# A minibinder against a PTS EIIB type-4 domain

The starting design is an 85-residue minibinder that lays two helices and an aspartate-rich tail against its target, a PTS EIIB type-4 domain-containing protein from Bacillota.

Target: MSIVLGRVDYRLLHGIVATMWAPQSGAQRVMVIDDRTANDPIIKESMRLGKPAGMACSIITEETAMKNFKAGKYDDHKVFVVCEDPGVFLRLQEAGQKIPRIVIGITRDRDSGTKVSSRASVKDEEKPIYKKLMENGCEVDVQFTTTDKAVKLSHAMEL

Starting design: DDDDDDDDDDADEETRAEILFERAKRLFKKGELSDESAIQMIETFLEKGYFEFARRLRRFFRRNPDNNPYIVRVIEARIDEYGIQ

Predicted complex (target, then binder):
Amino acid sequence: MSIVLGRVDYRLLHGIVATMWAPQSGAQRVMVIDDRTANDPIIKESMRLGKPAGMACSIITEETAMKNFKAGKYDDHKVFVVCEDPGVFLRLQEAGQKIPRIVIGITRDRDSGTKVSSRASVKDEEKPIYKKLMENGCEVDVQFTTTDKAVKLSHAMEL
Amino acid sequence: DDDDDDDDDDADEETRAEILFERAKRLFKKGELSDESAIQMIETFLEKGYFEFARRLRRFFRRNPDNNPYIVRVIEARIDEYGIQ
């Protein structure tokens, strides 16, 4: 039992991610995979302090995530994974992790690439990443809050 | 250790917040606390309802005349959004 949901969100574990997405994912562990955050002690510990009560929390580099998933460290947990870079999800999938669904929430550069919501855009270099994720069985949606209607990425842009 | 998979219960959150605040002060004095780190910390304190830590952070930045005025303004605006003093 491993990844049950992914979210693309450049703010990572914040606001609605901590209060809505993580608790409602059914996960026992929320995992932030981000090299800069994992290596900044103030951001990392601030973000850890913001985790949902009763949920395990990982704030780790991609290298550590790949090592730990390969070793089966999370096999007993349902895991909700948050990344800024959708490439991390593809690399996890290529390493053998099943990822049933990813939600694109908030991106840093909303005015570059193809706009898929008021809060998110998909860059040209990210397009093949999402296409490969979907080809390998991952549902990719665009959704800001858990109460908003999810929109399939294939309906929000041409892939 | 980057593999900080912490299964701690939430009973020590106030202690964790105190440790975080003191670490941030030490890094600031060394010139190693970024604006982004300070903003993340204030946002976390406010979102968790740790309003006394938010007030302490505001006082800390206000009393240091070398602070970036932008950071002080951001902290003040965020605190005002939560309606605390």

The binder's helices meet the target helix carrying Ile42, Ile43, Ser46 and Leu49. The tail and the start of helix 1 pair with the target's Arg29, Arg48, Lys51 and Lys73. All structures and binding effects here, however plausible, are computed rather than measured. Each mutant is built on the running best and compared with it.

## The acidic tail and the helical face

Q: What do Asp4Ala, Asp10Val and Glu47Lys do to the starting design?

A: The model makes this mutant less likely to bind. Salt bridges to target Arg48 and Lys51 vanish, as does a hydrogen bond to target Gly15, and none of the new side chains finds a steady partner. Removing three acids may suit this basic surface poorly.

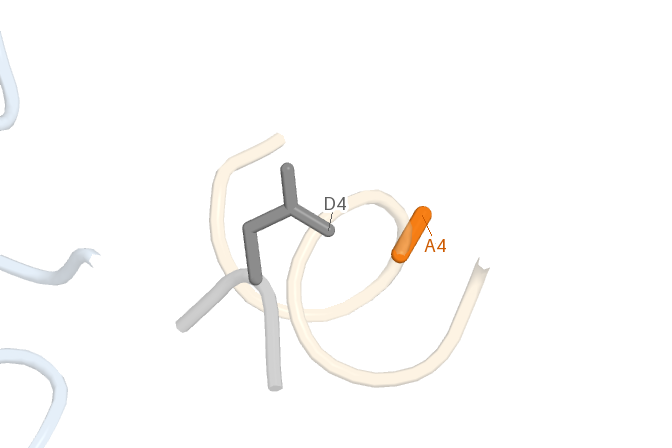
Asp4Ala, with no target residue near enough to draw; close-ups show old side chains in gray, new ones in orange and target residues in blue. The close-ups each come from a single predicted structure, whose polar contacts are dashed; the text counts only contacts that most of the models share.

Q: How does the pair Glu13Asn and Glu43Gln fare?

A: Binding is less likely, by the model. Asn13 settles against target Leu49, but neutral Gln43 cannot keep the salt bridge to target Arg11, a plausible cost.

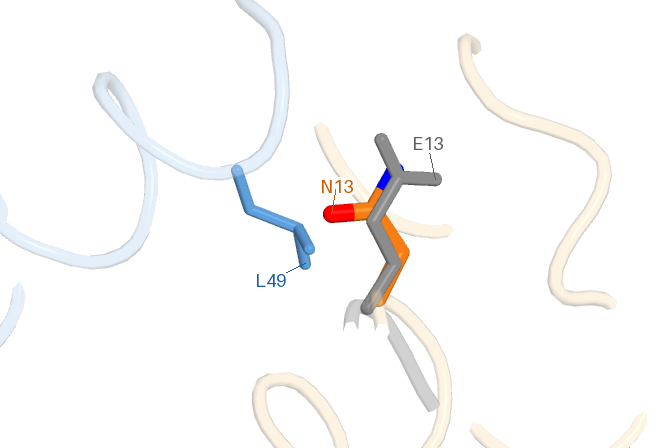
Glu13Asn beside target Leu49.

Q: What follows from Asp7Asn with Ser34Leu?

A: The predicted chance of binding hardly moves. Position 7 gives up its salt bridge to target Arg29, while position 34 still only grazes target Asp40. A new bridge from binder Glu47 to target Arg11 may compensate.

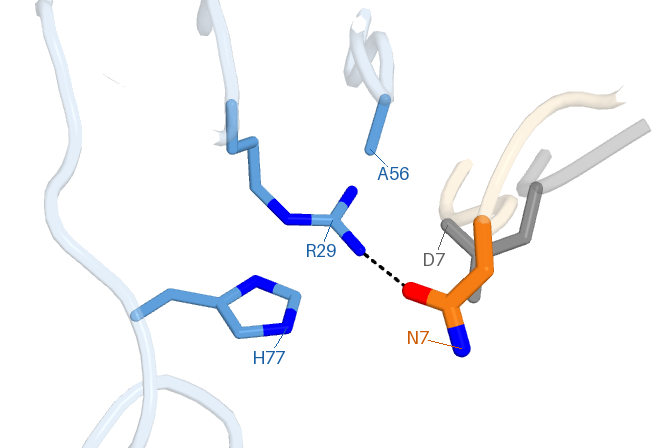
Asp7Asn with target Arg29, Ala56 and His77.

Q: And Ser37Thr with Lys48Gln?

A: This mutant is far less likely to bind, by the model, and cannot be placed reliably. Ser37 had hydrogen-bonded to target Asp40 and touched Ile42, while Lys48 lay against target Gly50. Threonine's extra methyl might crowd the interface, but either change could be responsible.

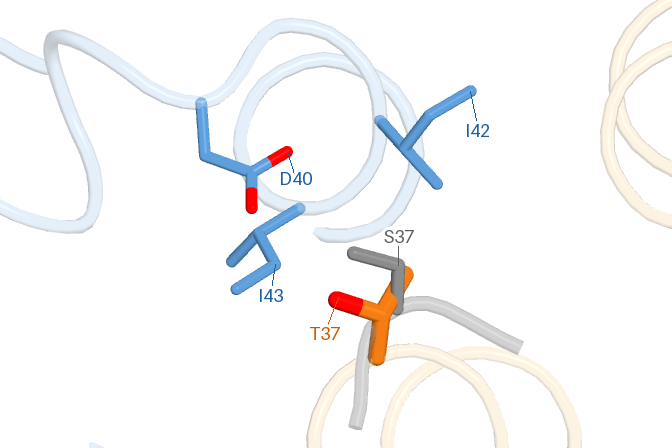
Ser37Thr among target Asp40, Ile42 and Ile43.

Q: What happens with Asp5Arg, Asp10Pro and Gln40Leu?

A: The model finds binding about as likely as before. Arg5 trades target Arg29 and Lys73 for Glu45, and Pro10 loses target Lys51. Leu40, however, reaches beyond target Ile43 to His14, Ser46 and Met47, so added packing may offset lost charge pairs.

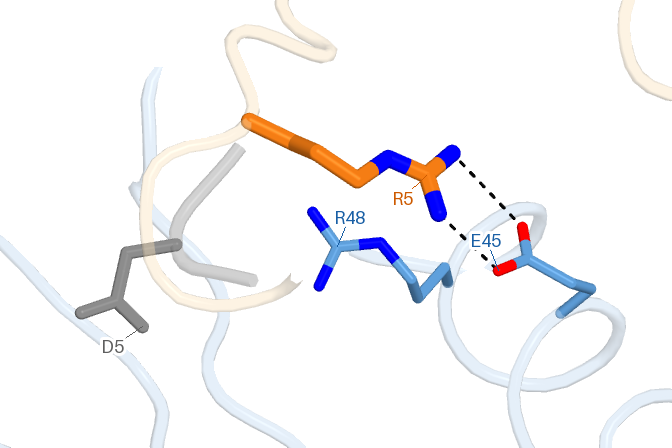
Asp5Arg near target Glu45 and Arg48.

Q: Where do Asp3Ser, Leu20Ser and Thr44His lead?

A: To a mutant the model rates far less likely to bind, with no dependable pose. Asp3 had bridged to target Lys73, Leu20 covered target Ile42, Glu45 and Ser46, and Thr44 sat on target Ser46 and Leu49. Shrinking one central side chain while enlarging another may spoil the fit.

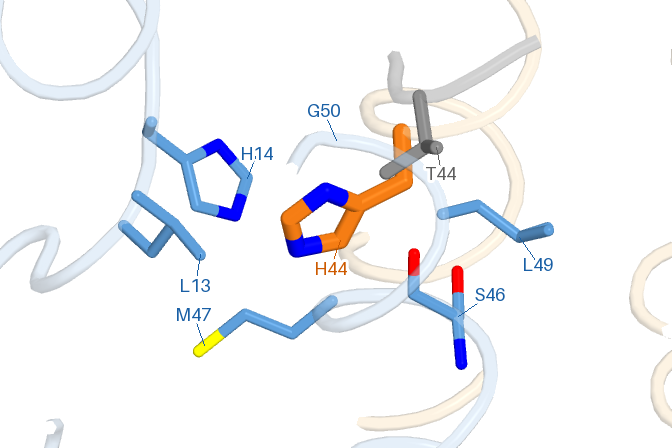
Thr44His with target His14, Ser46, Met47 and Leu49.

## Helix 2 and the target's 14–19 stretch

Q: What comes of Ser37Ala and Glu47Trp?

A: The mutant is more likely to bind, by the model, and becomes the running best. Ala37 exchanges the hydrogen bond to target Asp40 for nonpolar contact with both Ile42 and Ile43. Where Glu47 bonded to target Gly15, Trp47 spreads over His14, Gly15, Ala18, Thr19 and Gly50. Such small residues probably leave room for a broad ring, though the two changes share the credit.

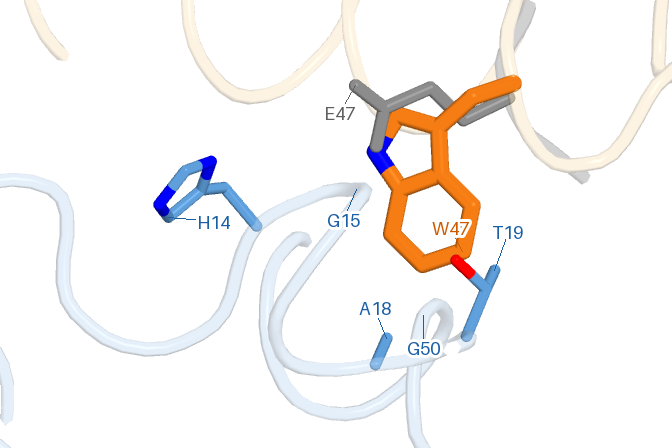
Glu47Trp against target His14, Gly15, Ala18, Thr19 and Gly50.

## The tail and the helix edges

Q: With those in place, what about Asp4Gly, Asp6Gln and Arg23Asn?

A: Predicted binding becomes more likely, so all three carry forward. Asp4 had by now only brushed target Arg48, and Gly4 scarcely touches the target either. Gln6 gains a backbone hydrogen bond to Arg48, while position 23 largely withdraws from target Pro41 and Ile42. Glycine's flexibility may help binder Asp5, which now bridges to target Arg29 and rests on Ser58 and Ile60.

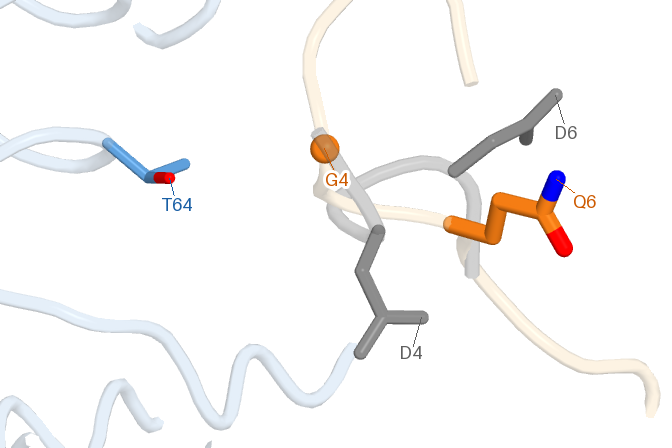
Asp4Gly and Asp6Gln, with target Thr64.

Q: How does the running best take Asp5Asn, Leu33Met and Lys48Arg?

A: It becomes less likely to bind, by the model. Asn5 loses the whole network with target Arg29, Ser58, Lys73 and Tyr74, and Met33 loosens its hold on target Ile42. Arg48's new hydrogen bonds to the backbone of target Leu49 and Lys51 apparently cannot compensate.

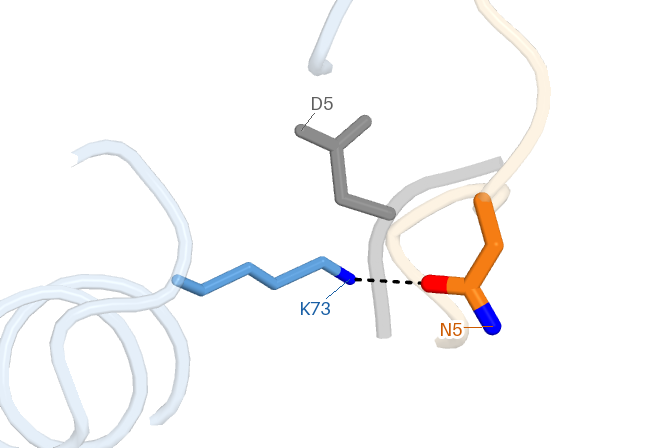
Asp5Asn near target Lys73.

Q: Suppose Lys48Arg comes with Asp3Glu and Met41Gln?

A: The model judges binding far less likely. The longer Glu3 leaves target Asn68 and Lys73, and polar Gln41 swaps packing on target Ile42 for a backbone hydrogen bond to Ser46. Arg48 again bonds to target Leu49. Tail displacement and lost nonpolar cover could both contribute.

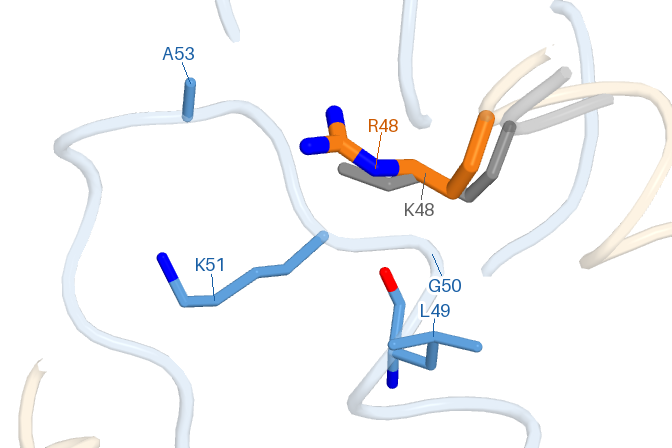
Lys48Arg with target Leu49, Gly50, Lys51 and Ala53.

## The middle and end of helix 2

Q: What is the effect of Asp1Ser, Gln40Ile and Thr44Val?

A: This mutant is more likely to bind, by the model, and takes over as the running best. Position 1 has no steady contact before or after. Ile40 keeps target Ile43 and exchanges Ser46 for Met47. Val44, similar in shape to threonine, drops a hydrogen bond to target Ser46 but packs against Ser46, Leu49 and Gly50. This largely hydrophobic patch seems to prefer nonpolar partners.

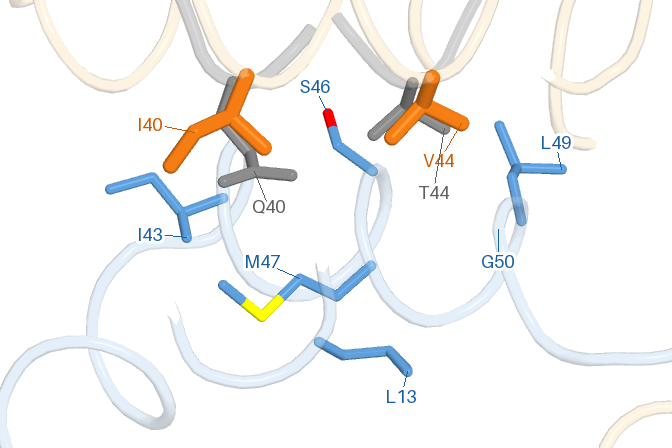
Thr44Val and Gln40Ile with target Ile43, Ser46, Met47, Leu49 and Gly50.

Q: What do Trp47Arg, Tyr50Leu and Asn64Glu bring?

A: The modelled likelihood of binding stays about level. Arg47 abandons target His14, Gly15 and Ala18, instead touching Thr19 and hydrogen-bonding to Gly50. Leu50 gains contact with target Leu49, perhaps making up the difference. Position 64 stays off the interface.

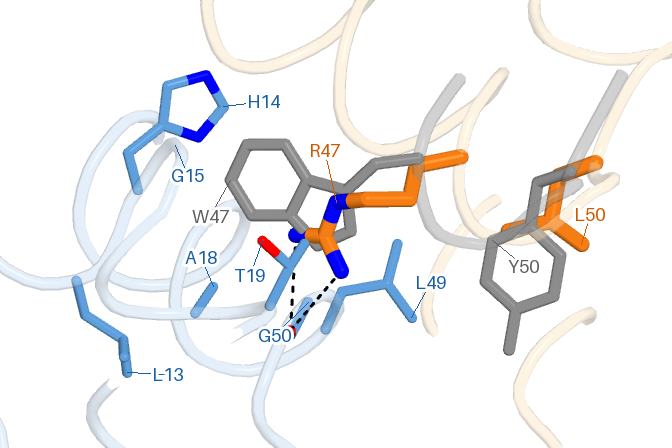
Trp47Arg and Tyr50Leu with target His14, Ala18, Thr19, Leu49 and Gly50.

Q: What if Trp47Arg is joined by Ala17Gly and Glu52Asp?

A: Binding is then less likely, by the model. Arg47 keeps only target Gly15 and Gly50, and position 52 makes no steady contact either way. Gly17 lacks the methyl that touched target Leu49 and may also destabilize helix 1.

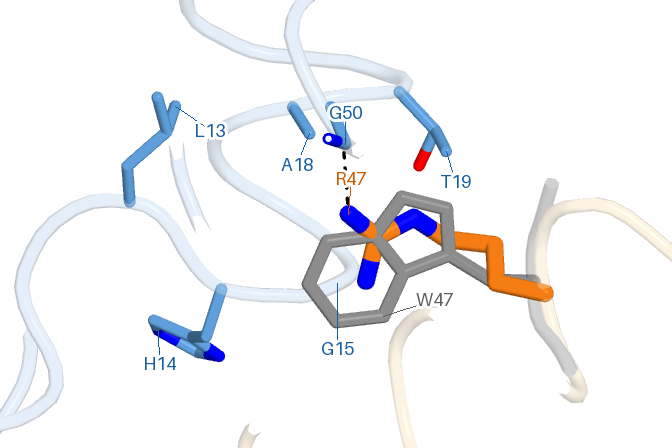
Trp47Arg facing target His14, Gly15, Ala18 and Gly50.

Q: How about Asp3Trp, Asp10Asn and Trp47Gln?

A: The model rates this mutant less likely to bind. Salt bridges to target Lys73 and Lys51 disappear, and Gln47 merely grazes target Thr19 in place of the ring's broad contact. Any of these losses could matter.

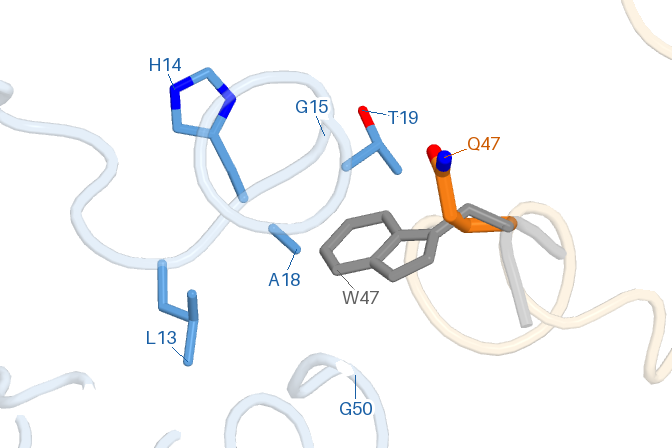
Trp47Gln with target His14, Gly15, Ala18 and Thr19.

Q: What results from Asp7Ser, Asn23Leu and Trp47Met?

A: Here the predicted chance of binding falls. Leu23 gains packing on target Ile42, but Ser7 loses the bridge to target Arg29, and the tail shifts. Met47 retains target Ala18 and Gly50 without His14 or Gly15, suggesting that a slim chain covers this patch less well than a ring.

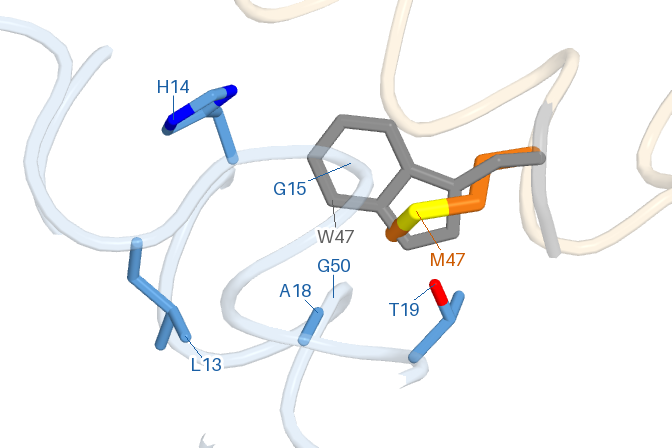
Trp47Met with target His14, Gly15, Ala18 and Gly50.

Q: And Ala17Gly with Trp47Arg, leaving Glu52 alone?

A: This pair is far less likely to bind, by the model. Arg47 holds only a hydrogen bond to target Gly50, while binder positions 17, 20 and 48 all lose packing on target Leu49. Why it fares worse than the version with Glu52Asp is unclear, since position 52 has no steady target contact.

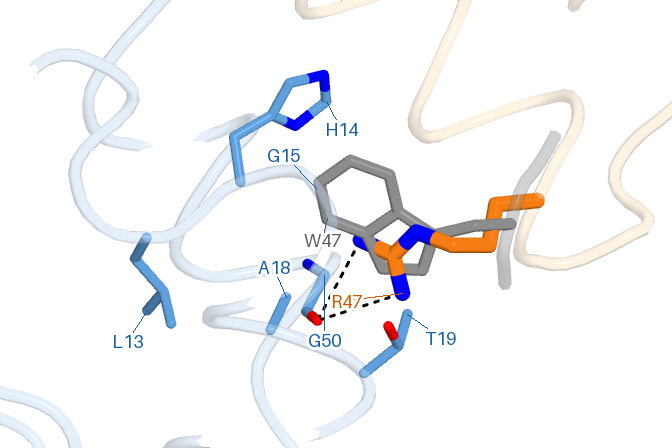
Trp47Arg with target His14, Gly15, Ala18, Thr19 and Gly50.

## The interface as a whole

The best design carries Asp1Ser, Asp4Gly, Asp6Gln, Arg23Asn, Ser37Ala, Gln40Ile, Thr44Val and Glu47Trp. By the model, it is far more likely to bind than the start, and its interface is confidently predicted.

Final design: SDDGDQDDDDADEETRAEILFENAKRLFKKGELSDEAAIIMIEVFLWKGYFEFARRLRRFFRRNPDNNPYIVRVIEARIDEYGIQ

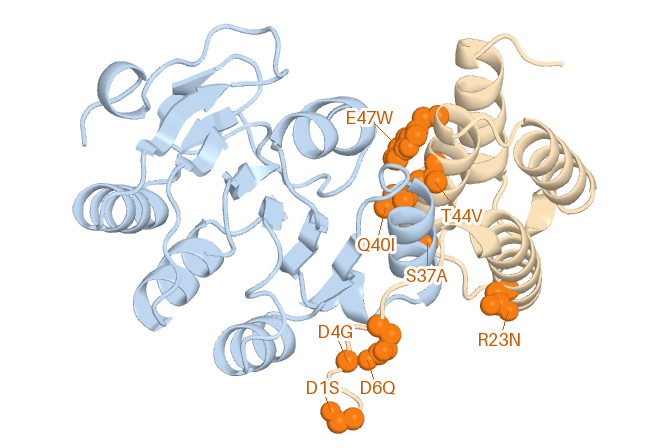
The final complex, target in pale blue and binder in pale orange, with side chains that differ from the start as orange spheres.

The predictions favor a nonpolar face over target Ile42, Ile43, Met47 and Leu49: alanines at binder positions 17 and 37, leucines at 20 and 33, and branched Ile40 and Val44. Beside it, they favor a broad aromatic ring at 47, covering target His14, Gly15, Ala18 and Gly50.

Around that core, they favor acids facing the target's basic residues: Asp3 for Lys73, Asp5 and Asp7 for Arg29, Asp10 for Lys51 and Glu43 for Arg11. Binder Lys48 adds hydrogen bonds to the target's backbone.

The predictions argue against glycine at 17, polar replacements at 20 or 41, bulkier residues at 37 or 44, and removing these acids or Trp47 without gaining contacts elsewhere. Because every mutant combines changes, each single-position preference remains an inference.